The target is a Flavobacteriaceae protein containing a secretion system C-terminal sorting domain: MLGGSTAFAQSGLRYNNEPRYANQNIEGLSIYPNPAVSNGKLYIESTKNEPKEVELYNVVGKKVFTTTVNNRELNLPYSVNAGIYIMKIKESNATATRKIVVK

The starting binder is a 124-residue nanobody: EVQLVESGGGVVQPGRSLRLSCAASGFSVSDDDMHWVRQAPGKGLEWIGNIMSDGDIFYNPSLKSLVTISRDDSTNTLYLQMNSLRAEDTAIYYCARLSVDDENDDDEDITISWGKGTLVTVSS

Here is the predicted structure of the unmutated complex.
């Protein structure tokens, strides 16, 4: 078993039975389209609609992309290949994690 | 209790092929996203590919021509076929289950479960 990896903690992934300590959720969070397209555009919306810091991790916990989203739009670079990713979003004091499929 | 048990590892000569198996219990492999990951000695984890619950398959582009992932729902088993093995393919190979729990909140709980791994050694 791969226990205690710092890379997994940074991605927001949890092992089985690992407790989750609450952060505030991002109310009304909507990310679309999902599946997304490589070199395509994503829209990230929330009730507060404030600037969001976005990190994208692959399933082994490596950060592959980071950006600040000010106007709801996020452009996926060509370097983000097709696959499954974990998106970590921070808006003010709230955070969220989402599975994103890129085709 | 979720369990993932890899098998099929061993010592193989370069250029040979090898098929790894991952026997799953405590859940159905058709219900979650299933992944293969490897770790070479002294290196970090490298994602190989996955098969999604809907059957879509994605591969690490650097490995795509060398590997094939498949799933047998009737035996609850995930497979990794590796071809044209090279010394750099020496690694511990893990299967993993990626589970998403949506509690009707604005957040997803994403959990990963790992097997114990199976060692593949490619030696000339």
């Amino acid at each position: 078993m791969l226990g205690g990896s710092t890379a997994f903690a940074q991605s927001g992934l949890r092992y089985n039975n690992e407790p989750r300590y609450a952060n505030q959720n991002i109310e009304g969070l909507s990310i679309y389209p999902n599946p997304a397209v490589s070199n395509g555009k994503l829209y990230i919306e929330s009730t507060k609609n404030e600037p969001k810091e976005v990190e994208l991790y692959n399933v082994v916990g490596k950060k592959v992309f980071t950006t600040t989203v000010n106007n709801r739009e996020l452009n996926l670079p060509y370097s983000v290949n097709a696959g499954i990713y974990i998106m970590k979003i921070k808006e003010s004091n709230a955070t969220a994690t989402r599975k994103i499929v890129v085709k | 209790e979720v369990q993932l048990v890899e098998s099929g590892g061993g010592v193989v000569q370069p250029g040979r092929s090898l098929r790894l198996s991952c026997a799953a219990s405590g859940f159905s492999v058709s219900d979650d996203d299933m992944h293969w990951v490897r770790q070479a000695p002294g290196k970090g984890l490298e994602w190989i590919g996955n098969i999604m619950s809907d059957g879509d398959i994605f591969y690490n582009p650097s490995l795509k021509s060398l590997v094939t992932i498949s799933r047998d729902d009737s035996t609850n088993t995930l497979y990794l076929q590796m071809n044209s093995l090279r010394a750099e393919d020496t690694a511990i190979y893990y299967c993993a289950r990626l589970s998403v729990d949506d509690e009707n909140d604005d957040d997803e709980d994403i959990t990963i479960s790992w097997g114990k791994g199976t060692l593949v050694t490619v030696s000339s």

The site combines target strands carrying I84, I86 and T97 to K99 with nearby loops, which supply hydrophobic L13, V59 and V60 and basic R14, R20 and K103. Numbering is sequential along each chain, not by an antibody scheme.

Every structure and effect on binding here comes from computation, not experiment. Each variant is compared with its parent, the best design so far.

## Variant 1: D106Y

Predicted binding after D106Y is about unchanged. Either residue at this CDR3 position rests against target N25 and hydrogen-bonds through its backbone to target R98, so the ring adds no evident contact. The starting design remains the parent.

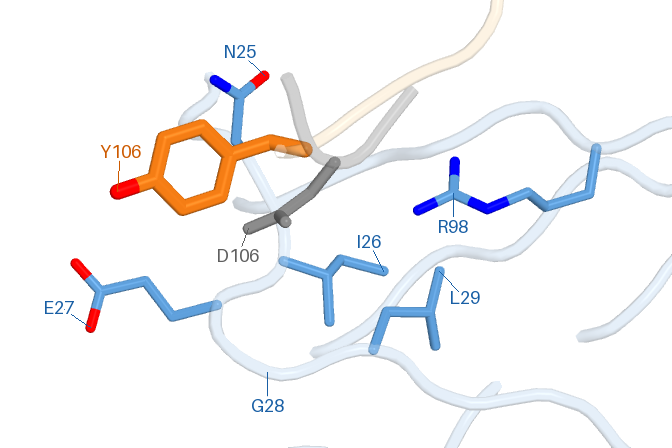
D106Y near target N25 and R98, with the old side chain gray, the new one orange and target residues blue. Here and below, any dashes link polar atoms that lie close in one sampled model; the description keeps to bonds found in a majority of the models.

## Variant 2: E108D and D109G

With E108D and D109G in CDR3, the modelled complex is weaker. The shorter D108 loses its packing on target R98 and its hydrogen bond to the target K99 backbone, while glycine gives up salt bridges to target R14 and R20. Either loss could matter, and neither substitution is kept.

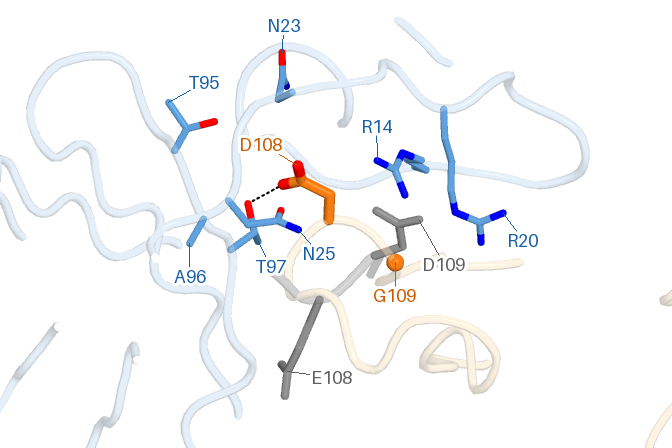
E108D and D109G near target R14, R20 and T97, with the old binder overlaid on the new pose.

## Variant 3: D33I

When D33I enters the parent, predicted binding declines sharply. In CDR1, D33 lies against target I84 and forms a salt bridge with target K99. Isoleucine cannot pair with that charge, a plausible cause, although the variant cannot be placed reliably enough to inspect.

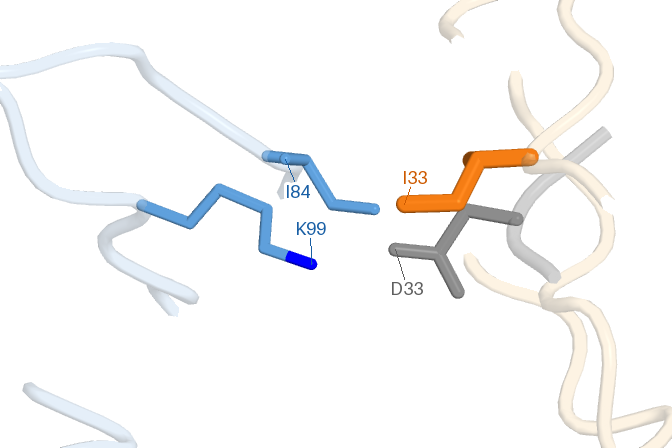
D33I beside target I84 and K99.

## Variant 4: F58L and D105K

The takeaway for F58L with D105K is that predicted binding improves. In CDR2, F58 touches target A82, G83 and K103, whereas the smaller leucine keeps only G83. In CDR3, D105 has no consistent partner, but K105 hydrogen-bonds through its backbone to target R98. The credit cannot be divided, and both substitutions go into the new parent.

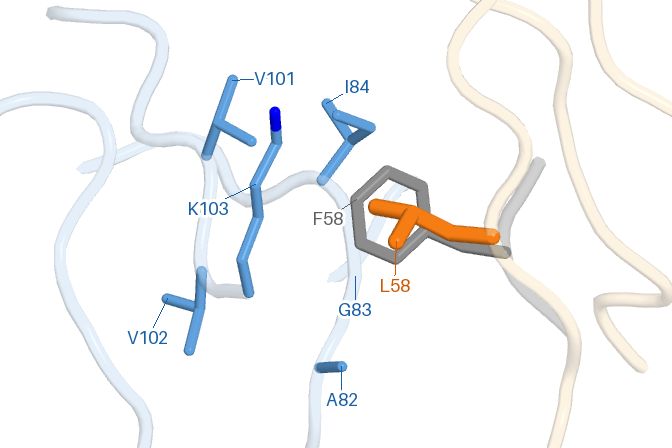
F58L beside target A82, G83 and K103.

## Variant 5: D56W and L58V

The computed effect of D56W with L58V is neutral. Tryptophan trades a CDR2 salt bridge with target K103 for packing against target A82, V101 and K103, while position 58 moves its contact from target G83 to A82. Added packing may offset the lost charge pair. The parent stays.

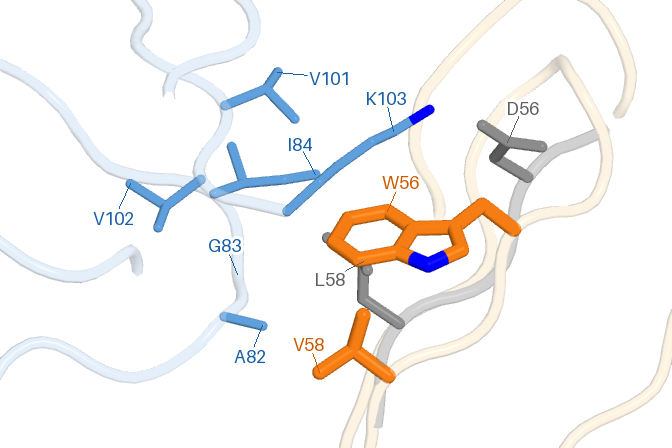
D56W and L58V near target A82, V101 and K103.

## Variant 6: D56E and I110V

Predicted binding after D56E and I110V is greatly reduced. E56 preserves the salt bridge to target K103. In CDR3, I110 nestles among target L13, I86, T97, R98 and K99 and pairs backbones with target R14; valine, one carbon smaller, retains only I86 and T97. That points toward I110V, though it is not tested alone.

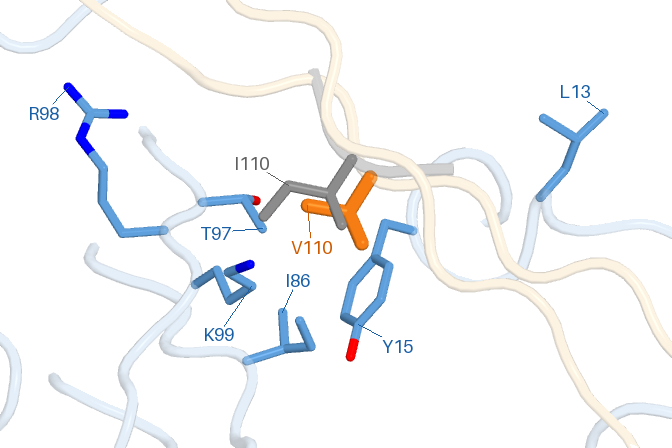
I110V among target L13, I86 and T97.

## Variant 7: E108R

When E108R is introduced, the complex is predicted to be weaker. E108 hydrogen-bonds with target T97 and K99 and lies along target R98. Arginine loses all of this, only grazing target N16, and the binder shifts. A long, positive side chain probably fits poorly on this basic surface.

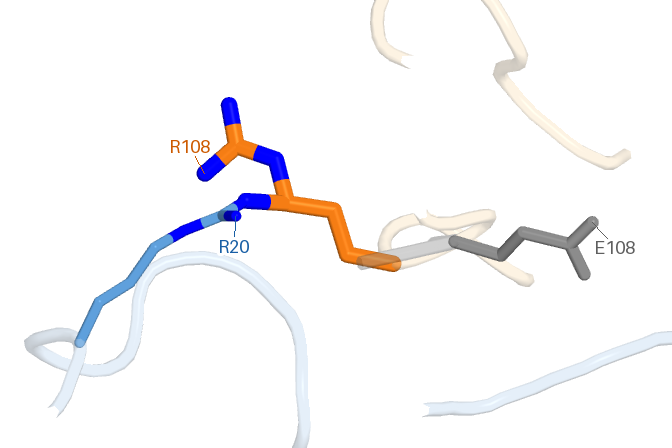
E108R near target R20, with the old binder overlaid on the new pose.

## Variant 8: L98I and I110V

With L98I and I110V added to the parent, expected binding falls steeply. The parent's CDR3 residue L98 contacts target V59 and K99, while I110 sits against target L13 and I86. Both substitutions preserve hydrophobicity, suggesting that shape matters, but there is no trustworthy binding geometry to show which contacts suffer.

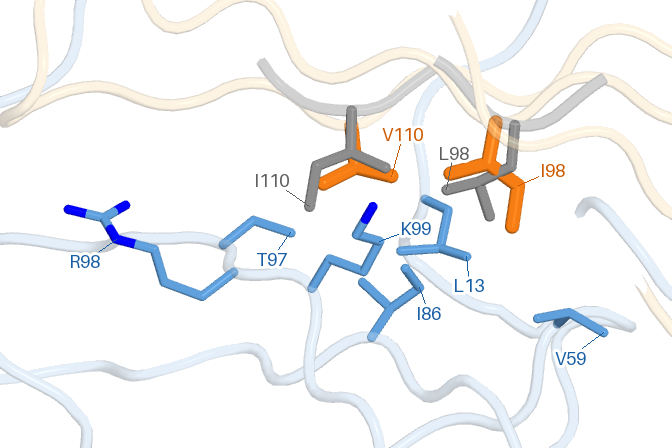
L98I and I110V near target L13, V59 and I86.

## Variant 9: L98N and V100L

For L98N with V100L, the takeaway is that predicted binding deteriorates badly. Both original CDR3 residues lean on target K99, and L98 also meets target V59. Asparagine brings polarity to a hydrophobic contact and leucine adds bulk. Either could interfere, but the variant's placement is too uncertain to tell.

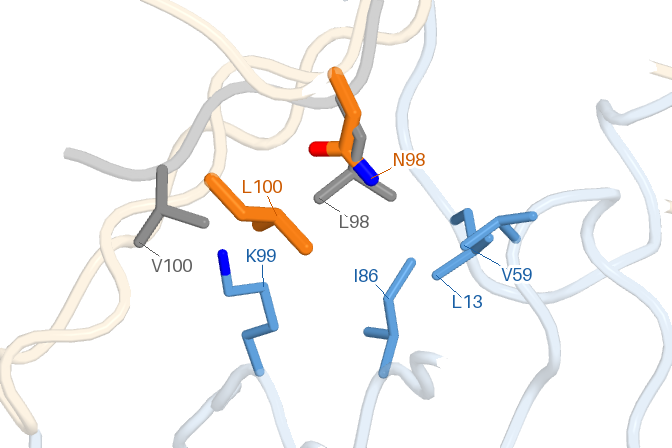
L98N and V100L near target V59 and K99.

## Variant 10: K105T and S113Q

The effect of K105T and S113Q on modelled binding is neutral. T105 drops the backbone hydrogen bond to target R98, and Q113 only brushes target N16, where serine sat snugly. These CDR3 contacts appear dispensable here, and the parent is retained.

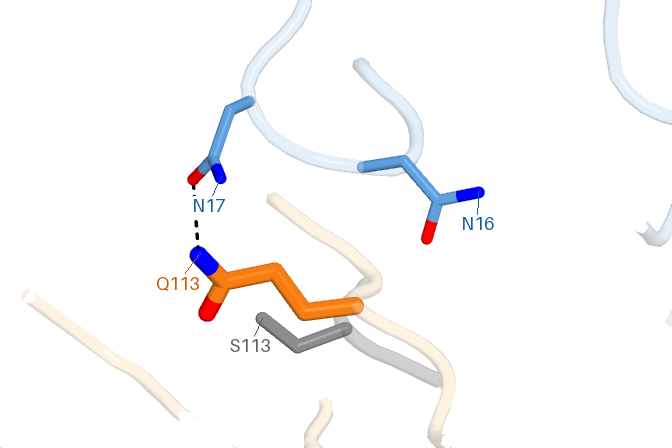
S113Q beside target N16 and N17.

## Variant 11: E108Y

Binding after E108Y is predicted to be reduced. Tyrosine still lies against target R98 but loses the hydrogen bonds with target T97 and K99. Packing alone seems insufficient along this strand.

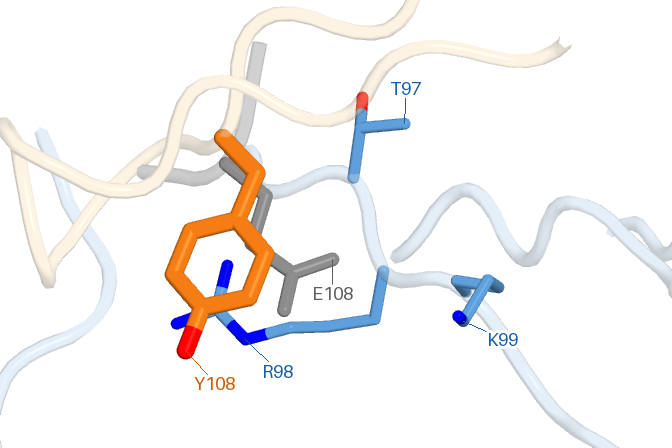
E108Y beside target T97, R98 and K99.

## Variant 12: I112E

With I112E, the modelled complex is much weaker. In CDR3, I112 touches target F8 and pairs backbones with target R14 and N16. Glutamate merely skims target L13 and Y15, and binder I110 also loses its backbone bond to target R14. A charge in these nonpolar surroundings probably disrupts the pairing.

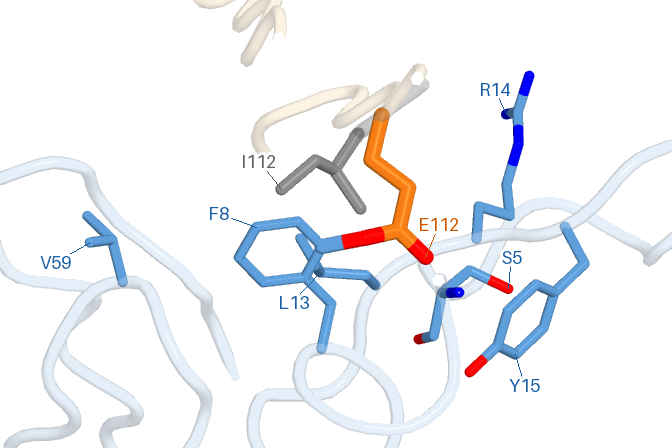
I112E near target F8, L13, R14 and Y15.

## Variant 13: E103V and E108Q

When E103V and E108Q enter the parent, predicted binding improves. CDR3 position 103 goes from no regular contact to a glancing one with target R20. Q108 preserves glutamate's length, its packing on target R98 and its bond to the target K99 backbone, and it pairs backbones with target T97.

Nearby, binder D106 gains hydrogen bonds to target N25 and L29, although it now sits close to the like charge of target E27. Neither substitution is isolated, and both carry forward.

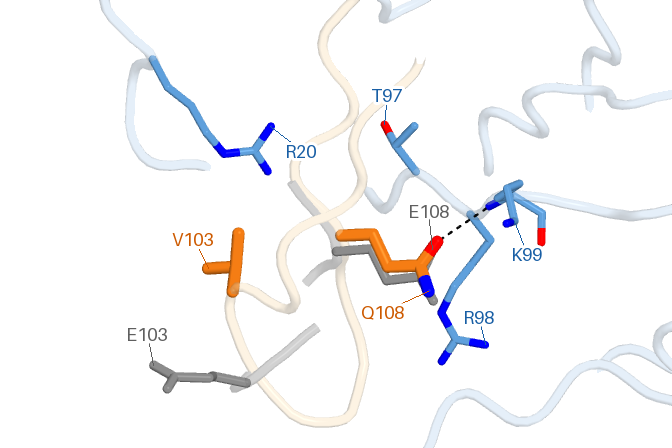
E103V and E108Q near target R20, T97, R98 and K99.

## Variant 14: L98Y and I110E

The takeaway for L98Y with I110E is a large predicted loss of binding. No dependable arrangement of the complex emerges. Tyrosine may crowd target V59, which L98 contacts, and glutamate probably suits target L13 and I86 far less well than isoleucine does.

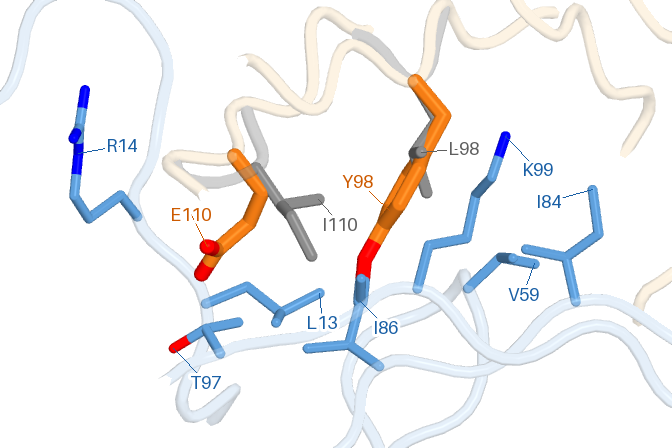
L98Y and I110E near target L13, V59 and I86.

## Variant 15: D33E and Q108H

The computed effect of D33E with Q108H is strongly detrimental. E33 keeps the salt bridge to target K99 and adds contact with target I84. H108 stays against target R98 but loses the bonds to target T97 and K99. This resembles E108Y, though D33E may contribute too.

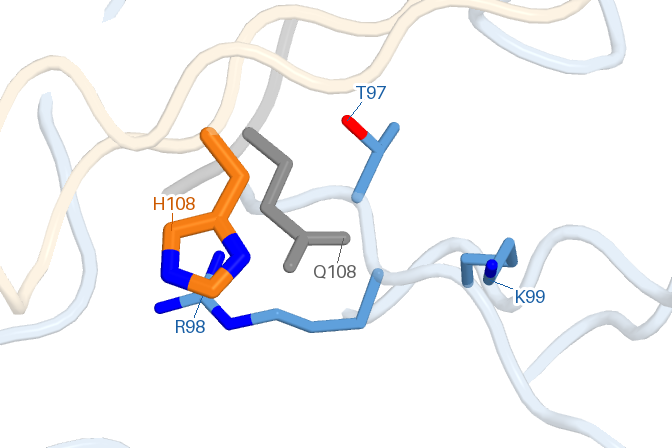
Q108H beside target T97, R98 and K99.

## Variant 16: N50E and D109E

Expected binding after N50E and D109E is reduced. In CDR2, E50 makes fuller contact with target I84, and E109 keeps the salt bridges to target R14 and R20, so the local contacts do not explain the result. Losses elsewhere, including binder D107's salt bridge to target R20, might.

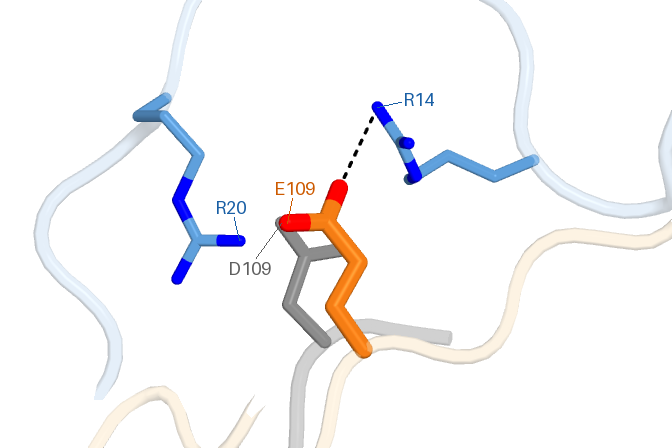
D109E beside target R14 and R20.

## Variant 17: D106Y

When D106Y is introduced into the present parent, the predicted complex is tighter. Tyrosine gives up aspartate's hydrogen bonds to target N25, G28 and L29, but lies across target E27, G28 and L29 and keeps the backbone bond to target R98. Binder N104 picks up a hydrogen bond to target N25.

Relief of repulsion from target E27 is a plausible reason. That close approach is absent in the starting design, where the same substitution is neutral. This time Y106 is kept.

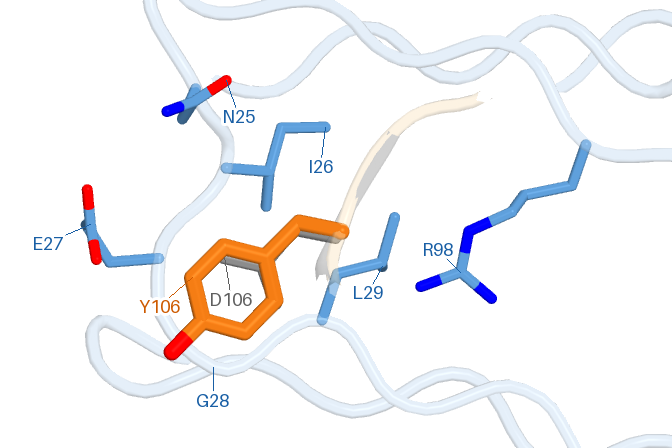
D106Y beside target E27, G28, L29 and R98.

## Variant 18: D109S and T111P

When D109S and T111P go into the parent's CDR3, modelled binding declines sharply. Serine loses the salt bridges to target R14 and R20, proline loses threonine's contact with target N16, and the binder shifts. Proline may also distort the backbone between I110 and I112, both of which pair with the target.

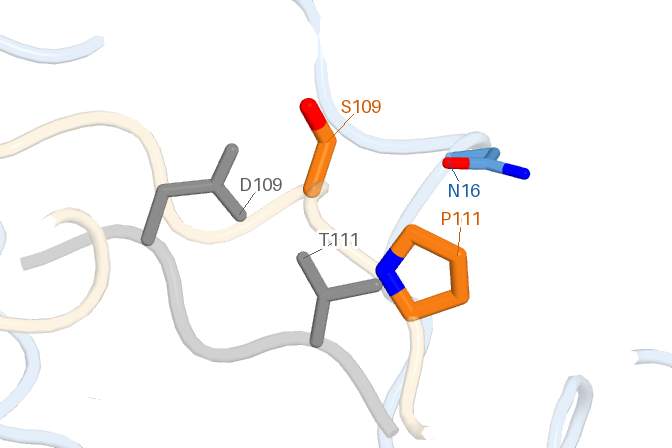
D109S and T111P near target N16, with the old binder overlaid on the new pose.

## The resulting design

Variant 17 is the best overall, carrying F58L, E103V, D105K, D106Y and E108Q, and is predicted to bind far better than the starting design.

Its sequence is: EVQLVESGGGVVQPGRSLRLSCAASGFSVSDDDMHWVRQAPGKGLEWIGNIMSDGDILYNPSLKSLVTISRDDSTNTLYLQMNSLRAEDTAIYYCARLSVDDVNKYDQDITISWGKGTLVTVSS

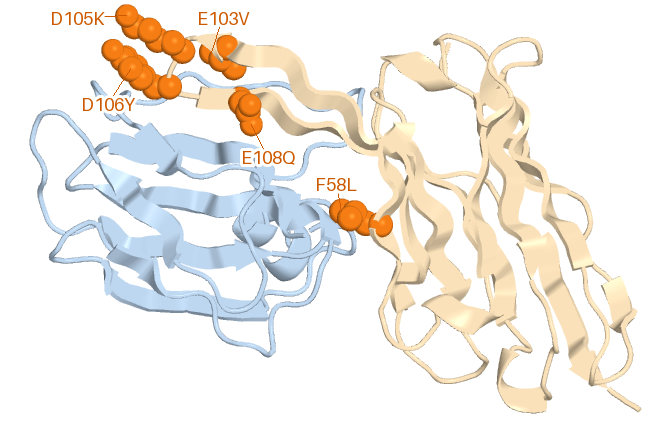
The final complex, with the target pale blue, the binder pale orange and side chains that differ from the start as orange spheres.

The predictions favor a CDR3 that joins backbone hydrogen bonding to closely fitted hydrophobic side chains: isoleucine at 110 against target L13 and I86, isoleucine at 112 near target L13 and Y15, and leucine at 98 against target V59. Position 108 does best with glutamine or glutamate, which reach the target K99 backbone. Aspartates at 33 and 109 complement target K99, R14 and R20. The evidence for binder positions 98, 109 and 110 comes only from paired substitutions.

Tyrosine is favored at 106 once that position lies against target E27, while binder positions 56, 58, 105 and 113 tolerate some variation. The predictions argue against charging or reshaping the hydrophobic contacts, removing the acids at 33 and 109, or placing arginine or a ring at 108.